The starting design is a 119-residue nanobody set against a DsrE-like sulfur relay protein from Syntrophoarchaeum. All structures and outcomes here express a model's opinion of the interface, and none comes from a laboratory measurement.

Target: MHELVFVIRDGFANSFNGTMMAASNLKQKGFDTAVVLVEEALAAVSKDIFRLSPLLEEDRDMIFSSWEKKGRPTDIKGLIKMAKDAGVAIYACKAWVENLGITELPEGVEVIEMPEFYEMLAHARTVIGSI

Starting nanobody, numbered sequentially along the chain: QVQLAETGGGLVQPGGARTLSCAASESIFDLDSIGWYRQAPGKPRELVAEIIFMGLLLYGDSLKGRFTISRDNAANTVNLQMNNLAPEDTALYYCNAMIYIDGEWKEYWGQGTQVTVSS

Computed backbone of the complex, before any changes:
């Protein structure tokens, strides 16, 4: 099972960016990290929506320009690729795949069955929400 | 390309202290990680201390408390303060950095600086 489990619940670009960066950097340093997508995060991935939270969205151009200047991803698929290239496991929560009627997920995201998800949470050294 | 240059090595008495410094050719705030590894003769390279992702500190097992990593923003360096040194700390100390840029993870190493703790 994974040592560090990140759960992204909200569908905001800032949460995807922060979480995928953290999970990737820690994975590169030998921590066993995973990311699990639930609720709005899965909806955003399924619909390919990449919006900052309301307070930050007014500064979208500035924030995305900063990411682009540093060669960082500015979309969901780019963040998924970055994390997968670092070896991070990325999961979609089965219950929310079903609740949302999702039939297709981006390459590199696997569906996790609910018993395995609960076991993962129960055995993780650390479970982290949006960062 | 990121260039890393280590300074501060040398001979130290047991129980002594020493500060190593790593200067980077790029802003250390643009790196995904920067820190220190060491390699003693005949042993694999191991993590000493590292600053990752916006300031999170990682230390090798049992080194926290004796070794402290910090940034000097004005000098654009990452410093390793080593206290209570023992012969087991004798090693070549390397600066390491990683960055995700243009769709790739890239890793850079300095040439290393030797720390020798006399027995």
């Amino acid at each position: 099972m994974h040592e560090l489990v990140f759960v992204i619940r909200d569908g905001f670009a800032n949460s995807f960016n922060g979480t995928m960066m953290a999970a990737s950097n820690l994975k590169q340093k030998g921590f066993d990290t995973a990311v699990v997508l639930v609720e709005e995060a899965l909806a955003a991935v399924s619909k390919d929506i990449f919006r900052l939270s309301p307070l930050l969205e007014e500064d979208r151009d500035m924030i995305f320009s900063s990411w682009e200047k540093k060669g960082r991803p500015t979309d969901i698929k780019g963040l998924i690729k970055m994390a997968k290239d670092a070896g991070v496991a990325i999961y979609a929560c089965k219950a929310w795949v079903e609740n949302l009627g999702i039939t297709e997920l981006p390459e590199g995201v696997e569906v996790i069955e609910m018993p395995e998800f609960y076991e993962m949470l129960a055995h993780a050294r650390t479970v982290i929400g949006s960062i | 390309q990121v260039q890393l240059a280590e300074t501060g090595g040398g001979l130290v008495q047991p129980g002594g202290a020493r500060t190593l410094s790593c200067a980077a050719s790029e802003s250390i705030f643009d790196l995904d990680s920067i820190g220190w590894y060491r390699q003693a003769p005949g042993k694999p390279r191991e993590l000493v201390a590292e600053i990752i992702f916006m300031g999170l500190l990682l230390y090798g097992d049992s080194l926290k408390g004796r070794f402290t990593i910090s940034r000097d923003n004005a000098a654009n360096t990452v410093n390793l303060q080593m206290n209570n040194l023992a012969p087991e700390d004798t090693a070549l100390y390397y600066c390491n950095a990683m960055i995700y840029i243009d769709g790739e993870w890239k890793e850079y190493w300095g040439q290393g600086t030797q720390v020798t703790v006399s027995s």

The nanobody straddles the target helix running through Met21 to Lys29. In CDR1, Asp30 and Asp32 form salt bridges with target Lys70 and Arg72, and Ser33 hydrogen-bonds to target Lys29. CDR2 gathers Glu50, Ile52 and Leu58 around the same lysine, while Phe53 lies against target Met21, Ala22 and Asn25. From CDR3, Tyr100 and Trp105 reach target Met82. Each variant is compared with its parent, the best design up to that point, and mutations always refer to the nanobody.

With Asp32Tyr, Phe53Tyr and Tyr100Gln applied, predicted binding is greatly reduced. The model cannot place this variant reliably. Tyr32 gives up the charge that paired with target Arg72, Tyr53 adds a hydroxyl near a partly nonpolar patch, and Gln100 removes the ring from target Pro73 and Met82. Any of these could be responsible.

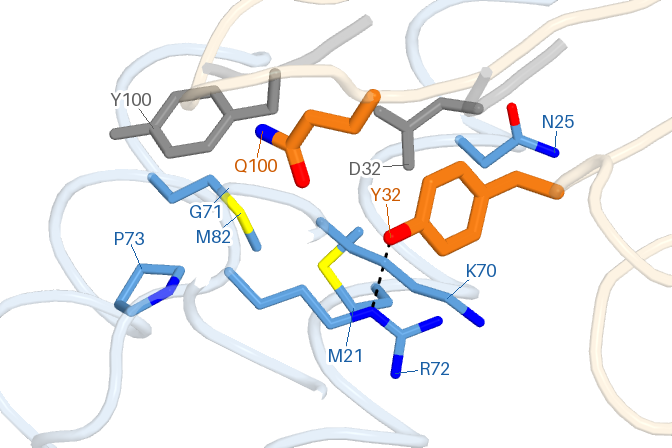
Tyr100Gln and Asp32Tyr near target Asn25, Arg72, Pro73 and Met82, with old side chains gray, new ones orange and target residues blue. Here and below, any dashes link polar atoms that lie close in one sampled model; a bond that most other predictions lack is treated as absent in the text.

Consider Ile52Phe, which the model expects to improve binding. Ile52 in CDR2 touched only target Lys29, whereas the ring spans Asn25, Leu26 and Lys29, probably covering the helix face better. The pose shifts: the hydrogen bond from Ser33 moves from target Lys29 to Asn25, and framework Leu47 meets target Phe31. This variant becomes the parent.

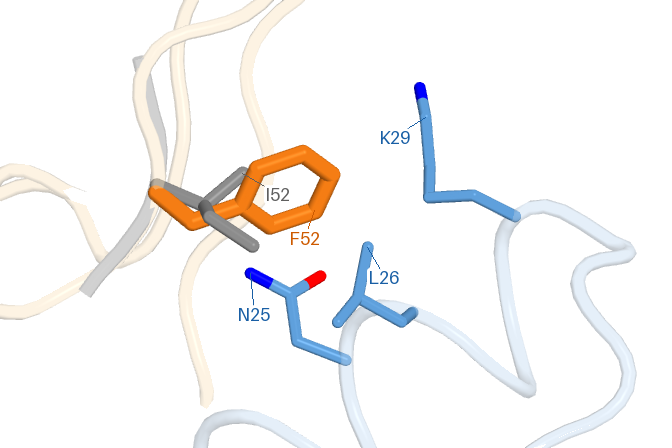
Ile52Phe beside target Asn25, Leu26 and Lys29, with the old binder laid onto the new pose.

Per the model, binding after Ser33Ala, Leu58Ile and Tyr100Leu moves sharply downward. No dependable pose emerges. Ala33 cannot make the side-chain hydrogen bond to target Asn25, Ile58 reshapes a contact with target Leu26 and Phe31, and Leu100 lacks the flat ring that lay across target Met21, Gly71, Arg72 and Met82. Their effects cannot be separated.

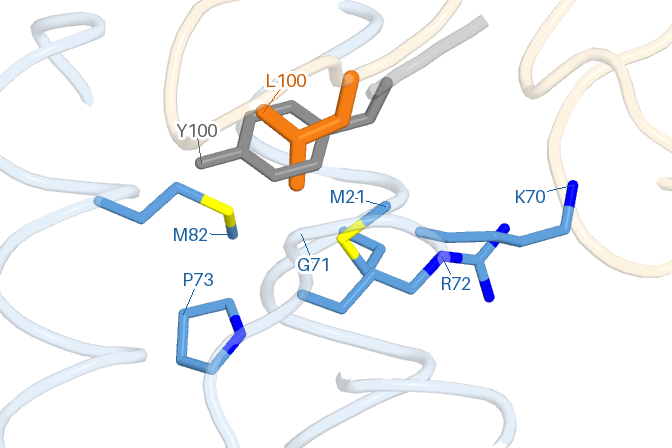
Tyr100Leu among target Met21, Gly71, Arg72 and Met82.

With Ser33Asn alone, binding is predicted to weaken. Ser33 hydrogen-bonds to target Asn25 in the parent, but the variant's placement is too uncertain to show what Asn33 does. The longer amide may fit poorly in this particular arrangement of the loops.

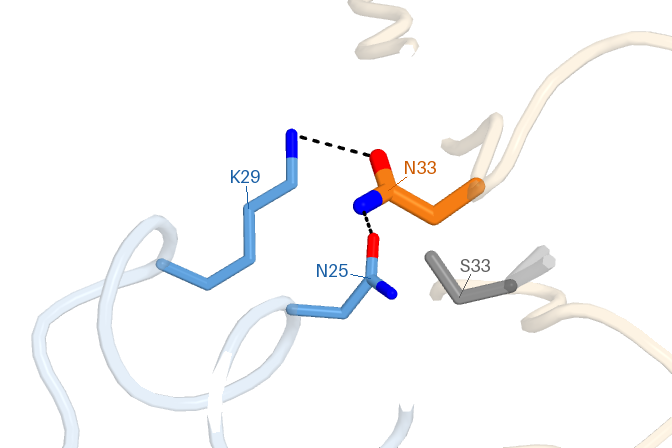
Ser33Asn next to target Asn25 and Lys29.

Consider Phe52Asp with Leu56Lys, a CDR2 pair that greatly worsens predicted binding. Phe52 covered target Asn25, Leu26 and Lys29, and Leu56 rested on target Ile128. The variant has no trustworthy pose. Charged groups are costly to bury against nonpolar surfaces, which may outweigh any attraction between Asp52 and target Lys29.

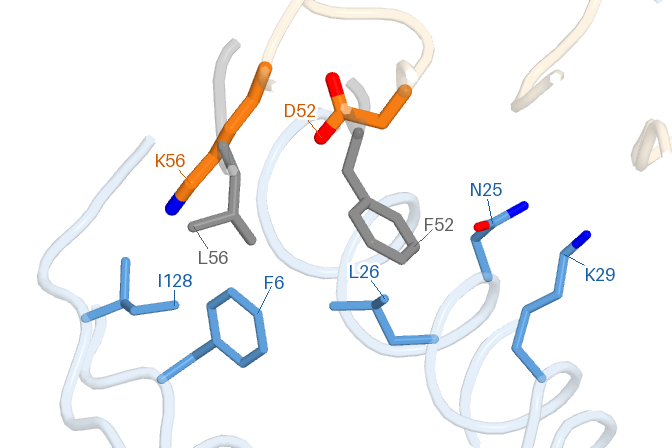
Phe52Asp and Leu56Lys near target Asn25, Leu26, Lys29 and Ile128.

Computed binding after Met54Phe and Tyr100Phe moves upward. Met54 had no consistent partner, while Phe54 settles onto target Ala22, Leu26 and Ile131, a nonpolar patch suited to a ring. Phe100 sheds the hydroxyl and keeps target Met21, Arg72 and Met82. The added CDR2 packing is a plausible cause, though neither mutation is tested alone. Ser33 loses its hydrogen bond to target Asn25, but both mutations are carried forward.

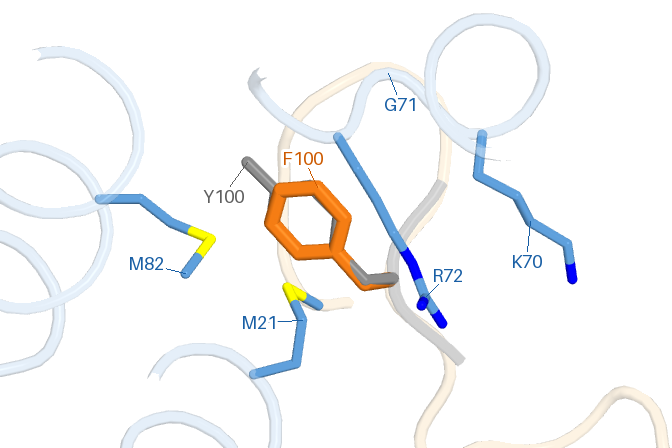
Tyr100Phe beside target Met21, Arg72 and Met82.

With Asp30Glu and Ser33Asn applied, binding is presumably enhanced in the model. CDR1 position 30 only grazes target Lys70 with either acid. Ser33 had little contact left, whereas Asn33 hydrogen-bonds to target Asn25 and leans on Lys29. Asparagine scored poorly here earlier, so its value seems to depend on context, either the intervening phenylalanines or the accompanying Glu30. This variant is the new parent.

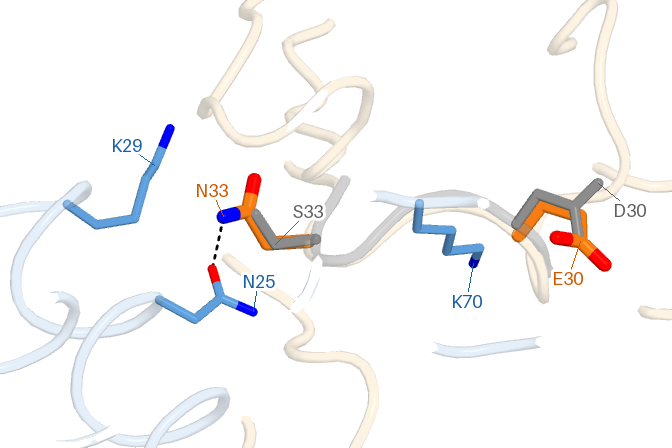
Ser33Asn and Asp30Glu with target Asn25, Lys29 and Lys70.

Consider Phe54Trp with Leu56His, for which the model expects much poorer binding. Trp54 reaches the same target residues as Phe54 (Ala22, Leu26 and Ile131), and His56 loses a faint touch on target Leu4 and Leu26. Nearby, Asn33 and Glu50 stop packing against target Lys29, and Phe52 leaves target Phe31. The bulkier ring or the polar histidine may unsettle the neighboring side chains.

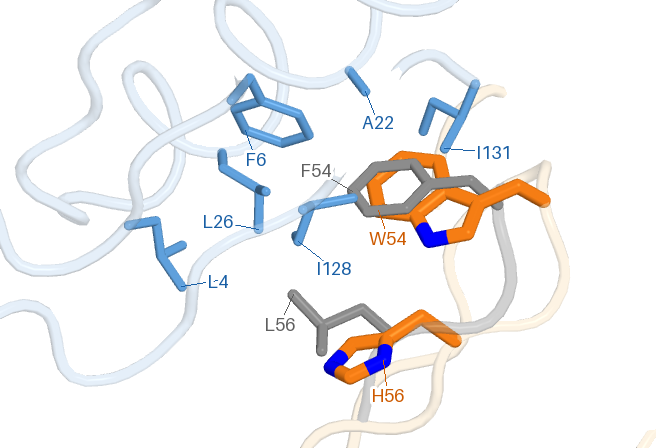
Phe54Trp and Leu56His near target Leu4, Ala22, Leu26 and Ile131.

Per the model, binding after Leu56Met moves downward. Met56 sits more firmly on target Leu26 than leucine did, but Phe54 loses target Ile131, and Gly103 loses its backbone hydrogen bond to target Lys70. The local gain apparently comes at the expense of more useful contacts.

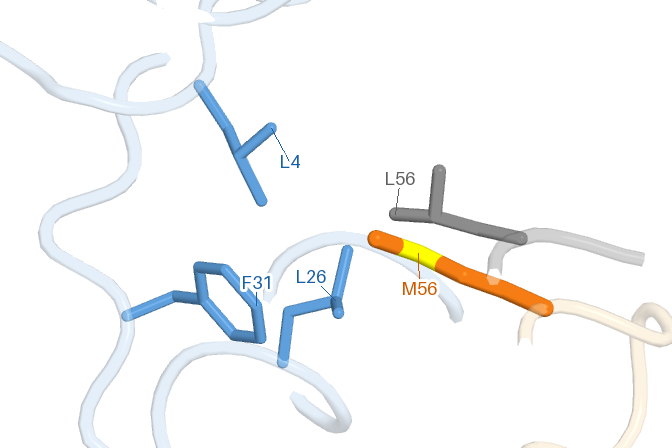
Leu56Met beside target Leu4, Leu26 and Phe31.

With Asn33Ser, Phe52Ile and Asp102Asn applied, predicted binding is greatly reduced. Ser33 only brushes target Asn25 and Lys29, and Ile52 keeps just Leu26 from the patch the ring covered. Framework Tyr37 also loses its hydrogen bond to target Lys29. In CDR3, Asn102 preserves the backbone bond to target Lys70, so the two reversions are the likelier causes.

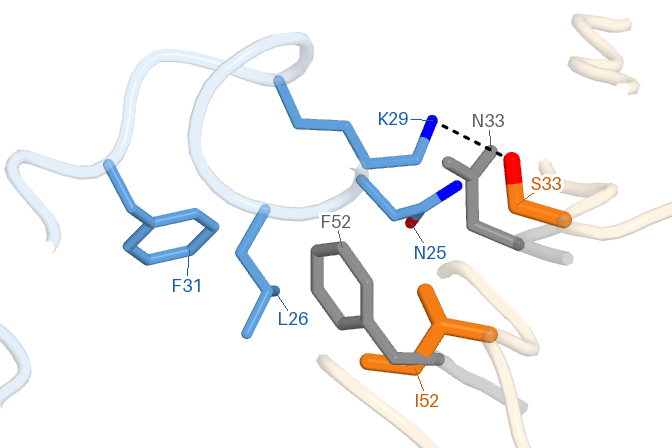
Phe52Ile and Asn33Ser against target Asn25, Leu26, Lys29 and Phe31.

Consider Asn33Ser with Phe54Ala, which the model expects to worsen binding. This time Ser33 holds the hydrogen bond to target Asn25, though it no longer rests on Lys29. Ala54 is too short to cover target Ala22 and Leu26 and scarcely reaches Ile131. Phe52 and Leu58 also leave target Phe31, suggesting a general loosening of the nonpolar contact.

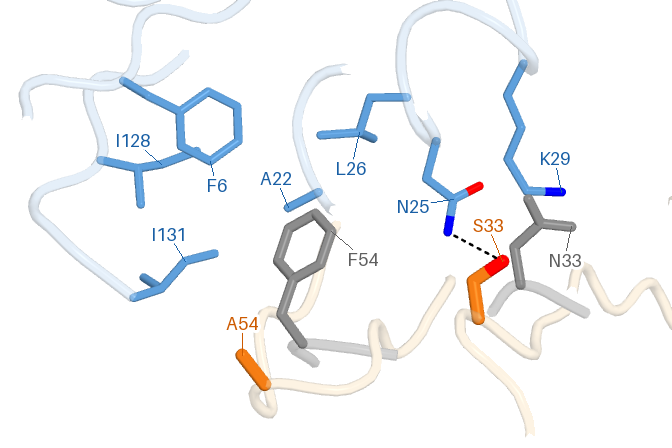
Phe54Ala and Asn33Ser near target Ala22, Asn25, Leu26, Lys29 and Ile131.

Modelled binding after Glu30Lys, Asn96Leu and Trp105Phe moves downward. Lys30 puts a positive charge near target Lys70 and finds no stable partner. In CDR3, Leu96 cannot replace the hydrogen bond from Asn96 to target Lys29, and Phe105 keeps target Met21, Ser24 and Asn25 but misses Gln28. Asn33 and Tyr37 also stop packing on target Lys29, so that lysine's thinner surroundings may contribute.

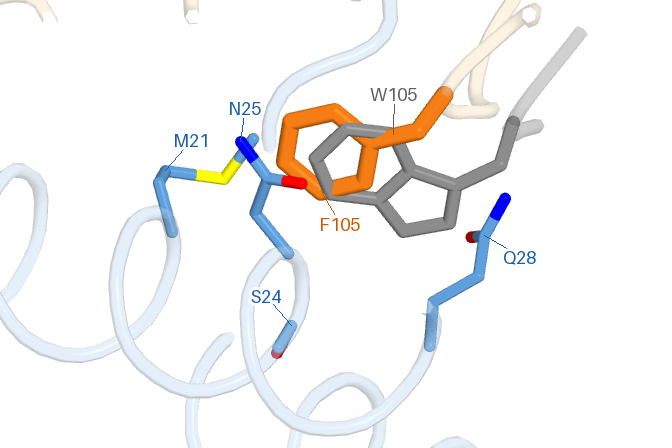
Trp105Phe along target Met21, Ser24, Asn25 and Gln28.

With Met98Val and Gly103Ser applied, binding is predicted to decline. Both lie in CDR3. Met98 rested against target Gln28, while the shorter valine merely skims Asn25 and Lys29. Ser103 retains the backbone hydrogen bond to target Lys70. Lost reach at position 98 is the visible change, although replacing glycine could also strain the loop.

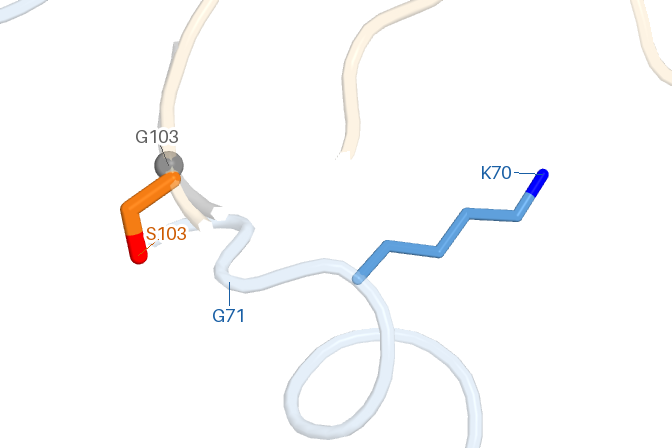
Gly103Ser beside target Lys70 and Gly71.

Consider Ile101Tyr with Gly103His, which lowers computed binding. Tyr101 lies against target Lys70, which isoleucine hardly reached. His103 packs against target Gly71 and hydrogen-bonds to its backbone, but the backbone pairing of Gly103 with target Lys70 is gone. That pairing, or the flexibility of glycine, may be worth more than the added contacts.

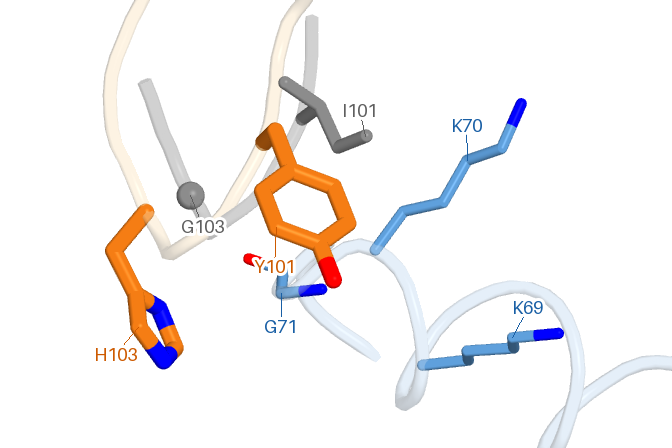
Gly103His and Ile101Tyr near target Lys69, Lys70 and Gly71.

Per the model, binding after Phe52Val, Phe54Asp and Phe100Tyr moves steeply downward. The complex has no reliable pose. Val52 removes the ring from the target helix, Asp54 puts a charge where Phe54 met target Ala22, Leu26 and Ile131, and Tyr100 restores a hydroxyl near target Met21 and Met82. Earlier parents accommodated Tyr100, so the CDR2 mutations are the stronger suspects.

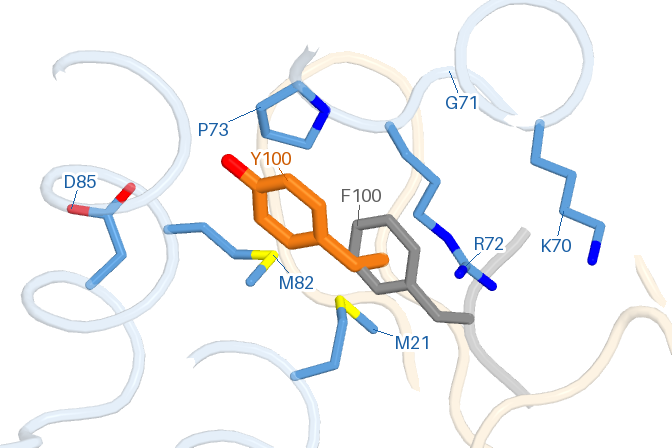
Phe100Tyr among target Met21, Gly71, Arg72 and Met82.

With Phe52Leu and Leu58Ser applied, expected binding is much reduced. Again the model settles on no convincing placement. Both parent residues pack against target Phe31, and Phe52 also covers Asn25, Leu26 and Lys29. A smaller leucine and a polar serine probably leave too much of this surface uncovered.

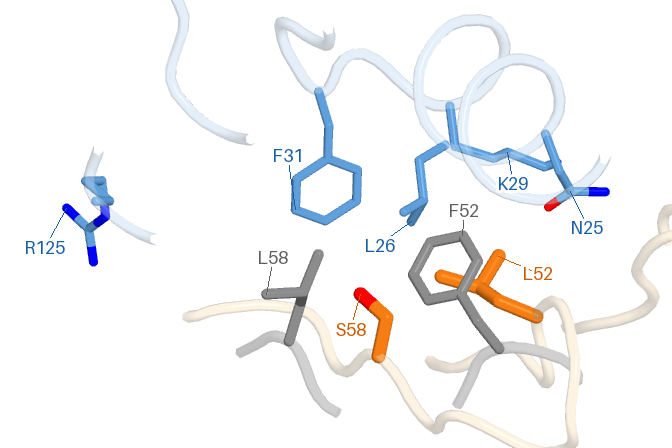
Phe52Leu and Leu58Ser near target Asn25, Leu26, Lys29 and Phe31.

Consider Glu30Asp, Phe53His and Ile101Asp, which together improve predicted binding. Asp30 has no lasting contact, where Glu30 grazed target Lys70. His53 gives up the packing of Phe53 on target Ala22 and only brushes Asn25. Asp101 lightly touches target Lys69 and Lys70. The contacts do not explain the gain, though an acid near two lysines may help electrostatically. All three mutations are kept.

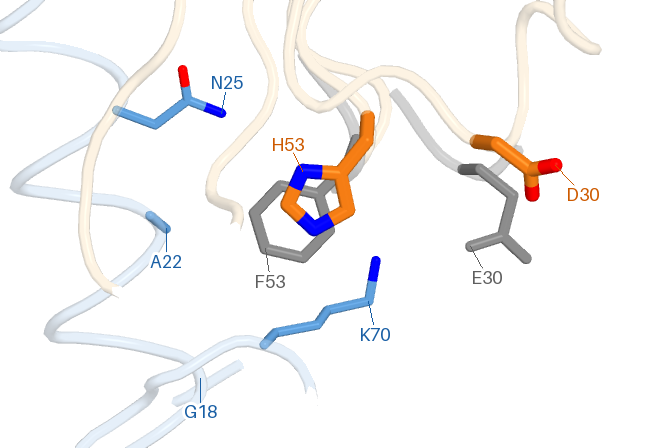
Phe53His and Glu30Asp near target Ala22, Asn25 and Lys70.

This variant is the best overall, with a confidently modelled interface and far better predicted binding than the start. It carries Ser33Asn, Ile52Phe, Phe53His, Met54Phe, Tyr100Phe and Ile101Asp, with position 30 back at its original aspartate.

Final nanobody: QVQLAETGGGLVQPGGARTLSCAASESIFDLDNIGWYRQAPGKPRELVAEIFHFGLLLYGDSLKGRFTISRDNAANTVNLQMNNLAPEDTALYYCNAMIFDDGEWKEYWGQGTQVTVSS

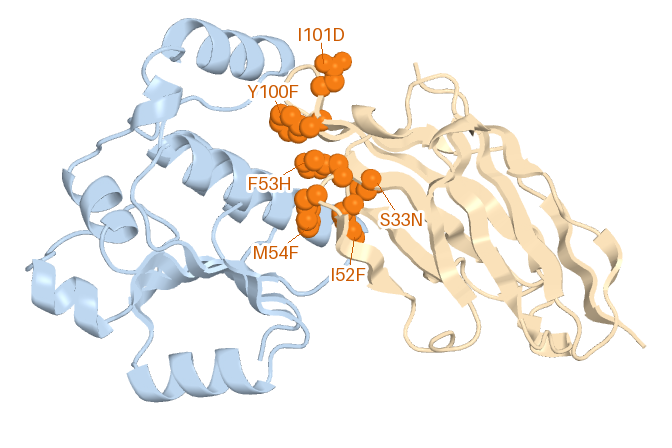
The whole final complex, with the target pale blue, the binder pale orange and side chains that differ from the start as orange spheres.

The predictions favor a binder that covers the target's Met21 to Lys29 helix with aromatic rings. Phenylalanine at binder position 52 has the clearest support, since it helps as a single mutation and every variant replacing it fares much worse. Phe54 covers target Ala22, Leu26 and Ile131, Phe100 lies over target Met21 and Met82, and Trp105 and Met98 have the reach to meet target Gln28. Leu47 and Leu58 supply nonpolar contact with target Phe31.

Polar partners are favored around target Lys29: binder Glu50 provides a salt bridge, Tyr37 and Asn96 provide hydrogen bonds, and Asn33, in the later designs, rests on the lysine while bonding to target Asn25. Binder Asp102 and Gly103 pair with target Lys70 through the backbone, and an acid at position 101 is compatible with that basic patch.

The predictions argue against small or charged residues at binder positions 52 and 54, polar ones at 56 and 58, and replacing Gly103, although this evidence comes from combined mutations. They also discourage adding local contact, as Met56 does, when it displaces interactions elsewhere.